Interviewer: Which surface does this minibinder cover? The target is a MoaD/ThiS family protein from Desulfurococcaceae.

Target sequence: MRGFIVTVIVRFYGVLRDIISEKLELEVSGGEIPFTDLVGELLRRHPVLGKYIMLTERGVEVRGVTVLVNGRHIVFLGGDKALIRSGDIIDILPPLHGG

Starting binder: SALDRKFYRTKLLAHKDMAALMKKQGVSPEKSRAFLRRFDGSYARFMRARRPTDTPAPFLDWLDEAQTSVFAFVAENA

Predicted starting complex, target first:
């Protein structure tokens, strides 16, 4: 068994889609990665995302964006420690401006 | 349609996740049922207003607002 590449699909909506893209495919080393590692890779590729989601010493902090993994809100999957697996689909929704 | 079935399954998962959270946090069954009934009603209103040509984005916007309201509800009622 050689090292595994985690391949995940990240989809962006609204303004995020406009400034990044509709979809990214990410390859990350390892069989499973914590959500914080995924965020680190996203920020490496697209630093502009840092206006909405940040990686701090306390973990991932969001500014109004919502993260779903296979349709489930990241909080119900363990937040920072949620394990992301190959084939997972991540939806990142921009801040709701109240309407 | 296939998209509508996917929305319904996603709504069911959201309902289940919120129910489990409220139970774990000590929200009374009565208050939890009331919240979940309002959530289900909100879903029904969204689906009645939905146009067949709409993309999935409006549904995700509805879900974001409706589901994340559970966190404030727990803070106020646990």
């Amino acid at each position: 068994m050689r090292g595994f590449i985690v391949t995940v699909i990240v989809r962006f909506y609204g303004v995020l889609r406009d400034i990044i893209s509709e979809k990214l495919e990410l390859e990350v080393s390892g069989g499973e990665i914590p959500f914080t590692d995924l965020v680190g890779e996203l920020l490496r590729r697209h630093p502009v995302l840092g206006k909405y989601i940040m990686l701090t010493e306390r973990g991932v902090e969001v500014r109004g964006v919502t993260v779903l993994v296979n349709g489930r809100h990241i909080v119900f999957l363990g937040g920072d420690k949620a394990l992301i697996r190959s084939g997972d689909i991540i939806d990142i929704l921009p801040p709701l401006h109240g309407g | 349609s296939a998209l509508d079935r996917k929305f319904y399954r996603t709504k069911l998962l959201a309902h289940k996740d919120m129910a489990a959270l409220m139970k774990k946090q000590g929200v009374s069954p009565e208050k939890s049922r009331a919240f979940l009934r309002r959530f289900d009603g909100s879903y029904a209103r969204f689906m009645r207003a939905r146009r067949p040509t709409d993309t999935p984005a409006p549904f995700l916007d509805w879900l974001d607002e409706a589901q994340t309201s559970v966190f404030a509800f727990v803070a106020e009622n646990a």

Designer: The binder's first and third helices lie across the target's strands, nearby loops and a helix. Every structure and verdict here comes from computed predictions, not measurements.

Interviewer: True or false: the binder mutation T68->Y loosens binding compared with the start, our reference.

Designer: True, predicted binding is weaker. T68, on helix 3, only grazes the target's H73, and with tyrosine the binder has no reliable placement. The ring may be too bulky.

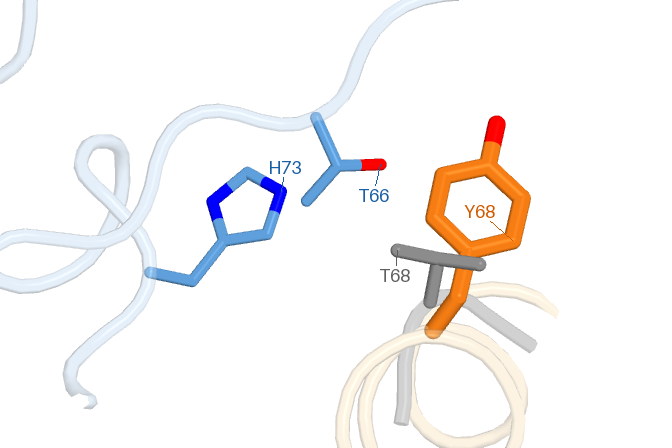
T68->Y near target T66 and H73, with the old side chain gray, the new one orange and target residues blue. These views use one predicted model apiece and draw its polar contacts as dashes; only those that persist from model to model count as bonds in the text.

Interviewer: Is the L21->M candidate a stronger or weaker binder?

Designer: Weaker, as modelled. L21, on helix 1, rests against the target's F76, while methionine leaves the docking uncertain. Its more flexible chain may support that ring less well.

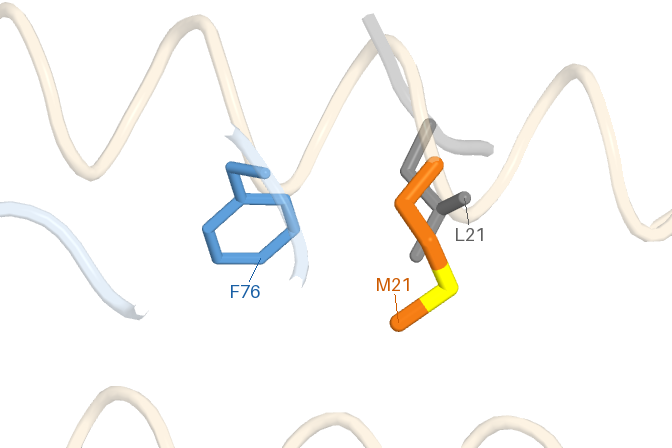
L21->M beside target F76.

Interviewer: Would I regret ordering P56->E?

Designer: No, predicted binding improves greatly, and this becomes the reference. Proline makes no lasting target contact from helix 3, whereas glutamate forms a salt bridge with R11 on a target strand. That charge pair probably explains the gain, despite binder D64 losing contact with target L96.

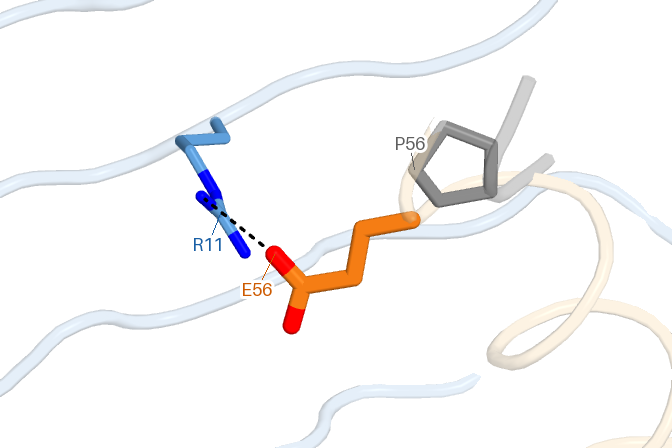
P56->E beside target R11.

Interviewer: Estimate whether D17->L improves, impairs or maintains binding.

Designer: It likely impairs it severely. D17, on helix 1, makes a salt bridge with the target's loop residue R72 and touches its F76. Leucine gives no dependable complex, presumably because it cannot pair with that charge.

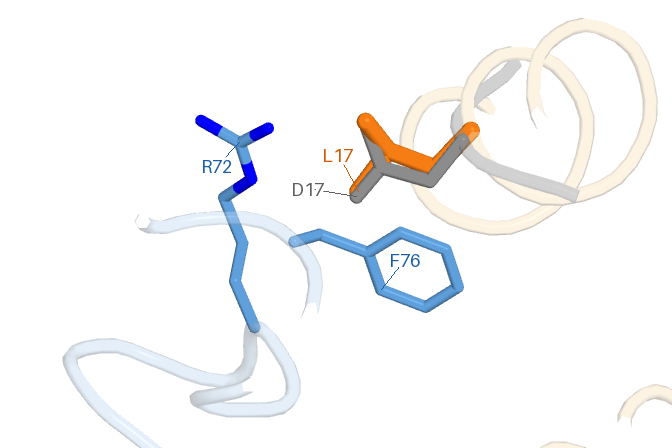
D17->L laid onto the reference pose, with target R72 and F76.

Interviewer: Does D64->L strengthen or weaken the complex?

Designer: It weakens the predicted complex sharply. D64, on helix 3, hydrogen-bonds to target T66 and sits against both it and target L93. With leucine the binder finds no settled position, perhaps because the larger side chain crowds the strands.

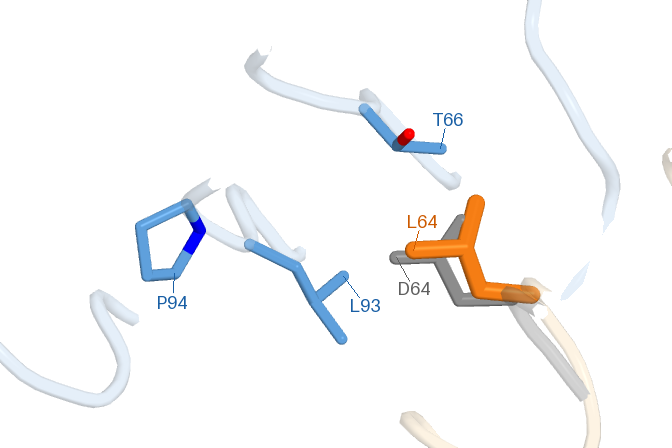
D64->L among target T66, L93 and P94.

Interviewer: True or false: the A57->I candidate binds less tightly than the reference.

Designer: False; computed binding is roughly equal, so alanine stays. Either residue meets the target's Y13 from helix 3. Binder D64 regains target L96 while binder L60 loses target D91, which may be an even trade.

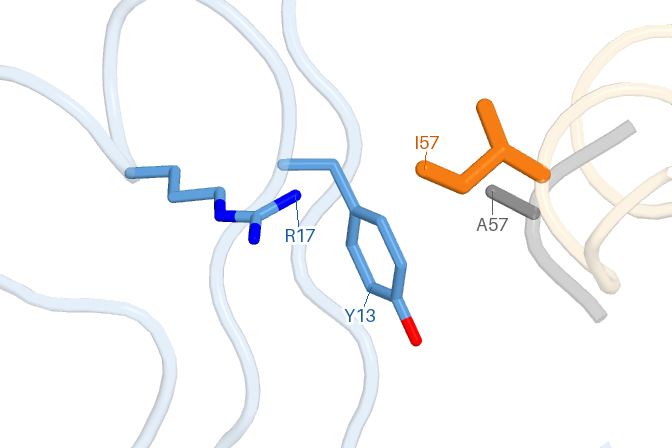
A57->I with target Y13 and R17.

Interviewer: Is Q67->R stronger or weaker?

Designer: Far weaker, by prediction. Q67, on helix 3, leans on the target's F76, and arginine yields no trustworthy arrangement. Extra length and a positive charge near the target's R72 could both be responsible.

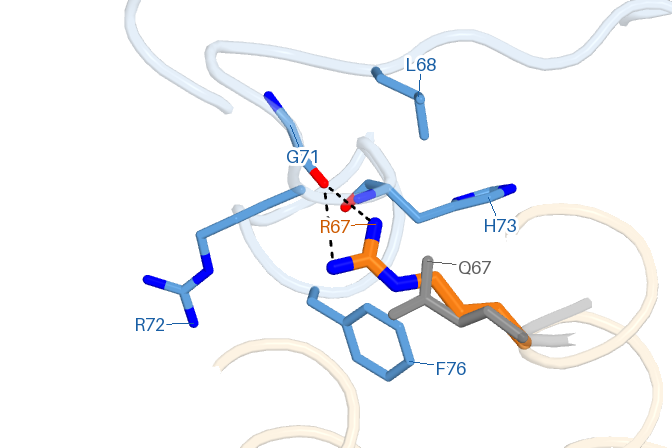
Q67->R with target L68, G71, R72, H73 and F76.

Interviewer: Is D17->F an order I'd regret?

Designer: Probably; expected binding gets much worse. A ring might seem to suit the target's F76, but it removes the salt bridge to target R72, and no convincing docking remains.

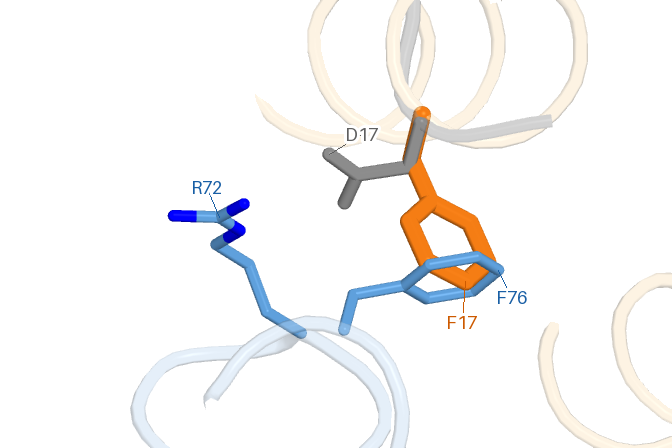
D17->F laid onto the reference pose, with target R72 and F76.

Interviewer: What is your estimate for F71->L?

Designer: It likely maintains binding, and the reference keeps phenylalanine. F71, on helix 3, covers the target's H73, V75 and F76; leucine retains only V75. Binder T10 also loses target G71. However, binder L63 now meets that glycine, and binder Q67 hydrogen-bonds to the target backbone at G71 and H73, which may compensate.

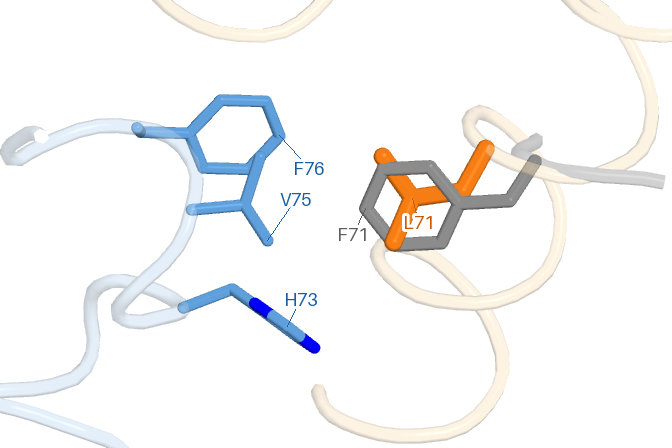
F71->L with target H73, V75 and F76.

Interviewer: Does L60->F strengthen or weaken the complex?

Designer: It weakens it greatly in the model. From helix 3, L60 nestles against Y13, D91 and L93 on the target's strands. Phenylalanine leaves the placement unresolved, suggesting that a rigid ring fits this surface poorly despite being hydrophobic.

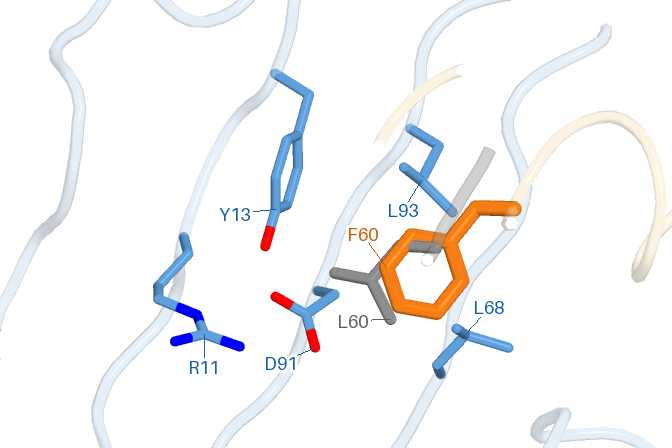
L60->F with target R11, Y13, L68, D91 and L93.

Interviewer: True or false: L63->Y makes binding less tight.

Designer: True, by a wide predicted margin. L63, on helix 3, only brushes the target's L68 and G71, yet tyrosine produces no reliable complex. Light contact need not mean there is spare room.

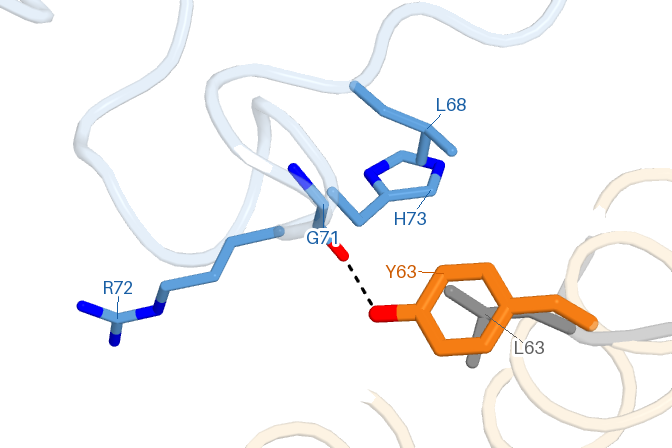
L63->Y with target L68, G71, R72 and H73.

Interviewer: Is the L21->Y candidate stronger or weaker than the reference?

Designer: Stronger, as predicted, so it joins E56 in the new reference. Tyrosine lies against the target's F76, as leucine does. Binder M18 now reaches F76 too, and binder D64 regains target L96. Fuller packing around the F76 ring may explain the gain.

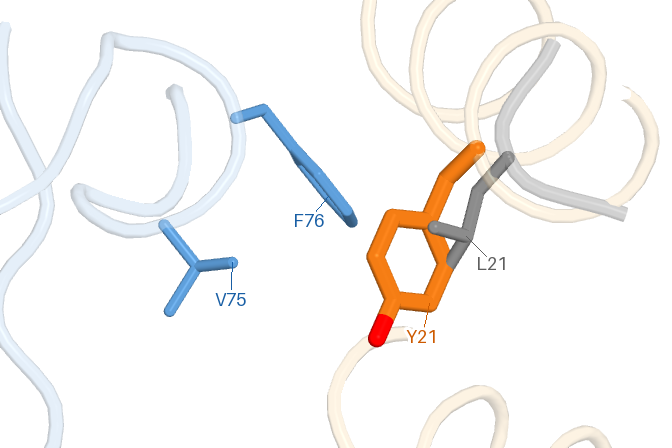
L21->Y with target V75 and F76.

Interviewer: Would I regret ordering F71->Y?

Designer: Probably; modelled binding gets far worse. Close packing against the target's H73, V75 and F76 dwindles to glancing contact, and binder Q67 loses F76. The added hydroxyl may be hard to accommodate against this largely nonpolar patch.

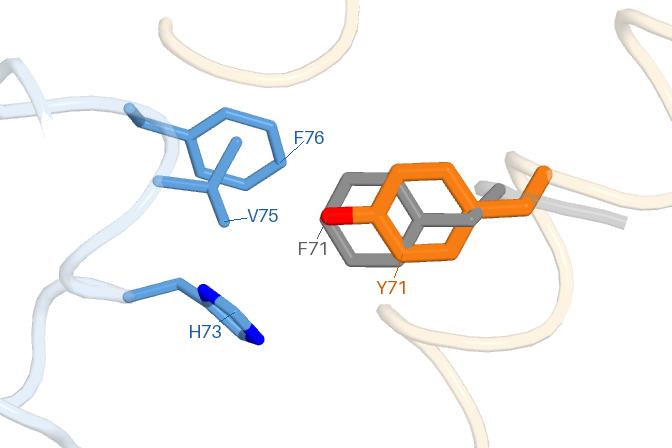
F71->Y with target H73, V75 and F76.

Interviewer: Do you expect D17->I to improve, impair or maintain binding?

Designer: I expect it to impair binding badly. Isoleucine cannot replace the salt bridge to target R72, and the binder's position becomes uncertain. Leucine and phenylalanine fare similarly, pointing to the lost charge more than to shape.

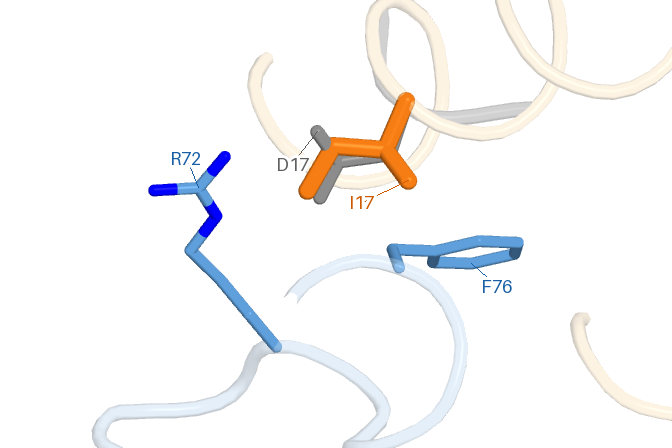
D17->I laid onto the reference pose, with target R72 and F76.

Interviewer: Does D64->A strengthen or weaken the complex?

Designer: It strengthens the predicted complex and is carried into the reference. Alanine still touches target T66 but gives up the hydrogen bond and the contacts with target L93 and L96. Binder L60 also loses L93. In return, binder L63 settles against target L68 and G71, binder Q67 hydrogen-bonds to that glycine's backbone, and binder K6 is no longer near the like-charged target R11. Given leucine's result here, small size may be what lets the helix seat better.

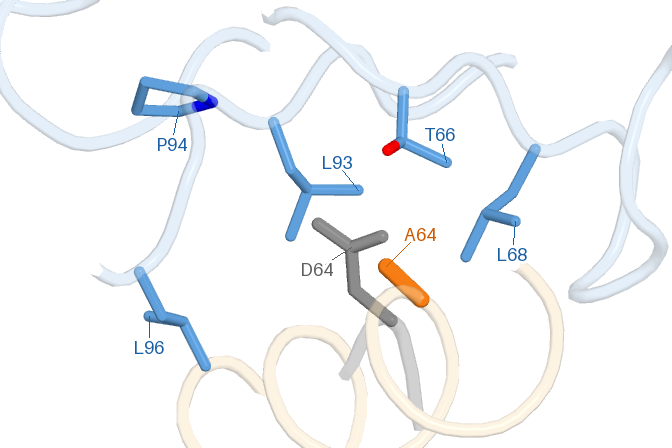
D64->A with target T66, L68, L93, P94 and L96.

Interviewer: True or false: the E65->M candidate binds less tightly.

Designer: False; predicted binding is about level, so glutamate stays. Both side chains merely skim the target's L96 from helix 3, which probably makes their chemistry matter little.

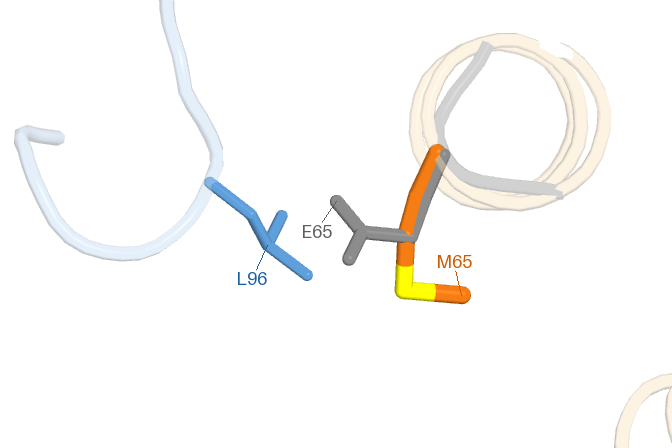
E65->M beside target L96.

Interviewer: Is T68->P stronger or weaker?

Designer: Much weaker, as computed. Threonine lightly touches the target's T66 and H73, and proline gives no credible docking. Those faint contacts hardly explain the drop; proline, lacking a backbone amide hydrogen, probably disrupts helix 3.

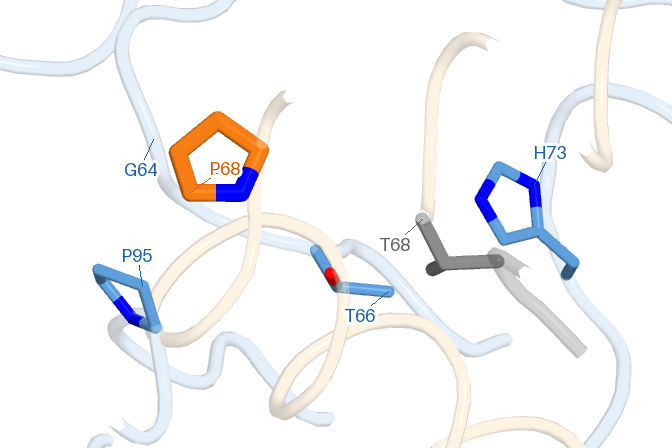
T68->P laid onto the reference pose, with target G64, T66, H73 and P95.

Interviewer: Which candidate comes out best overall?

Designer: The one combining P56->E, L21->Y and D64->A, which is predicted to bind far better than the start.

Final binder: SALDRKFYRTKLLAHKDMAAYMKKQGVSPEKSRAFLRRFDGSYARFMRARRPTDTEAPFLDWLAEAQTSVFAFVAENA

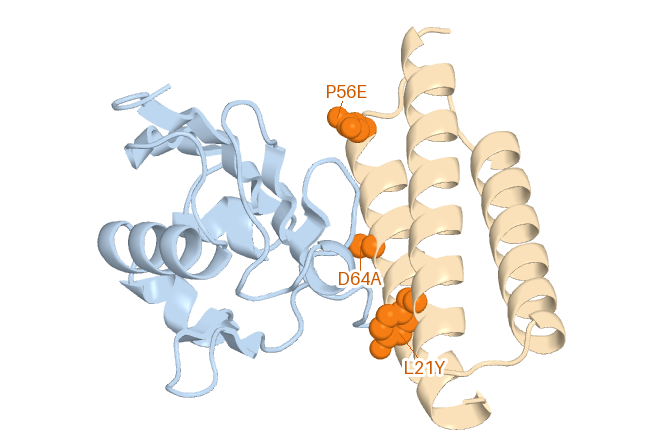
The final complex, with the target pale blue, the binder pale orange and side chains that differ from the start as orange spheres.

Interviewer: So what does this target want from a binder?

Designer: The predictions favor acidic partners for two target arginines: binder D17 for R72 and binder E56 for R11. They also favor surrounding the target's F76 with the binder's M18, Y21, Q67, V70 and F71. At binder position 21, tyrosine beats leucine, which beats methionine. At 71, phenylalanine or leucine serves, but tyrosine does poorly.

Against the target's strands, they favor modest nonpolar side chains on helix 3: leucine at 60 and 63, and alanine at 64. Binder positions 57 and 65 tolerate the mutations tried. The predictions argue against hydrophobic replacements at 17, aromatic rings at 60, 63 or 68, leucine at 64, arginine at 67 and proline at 68.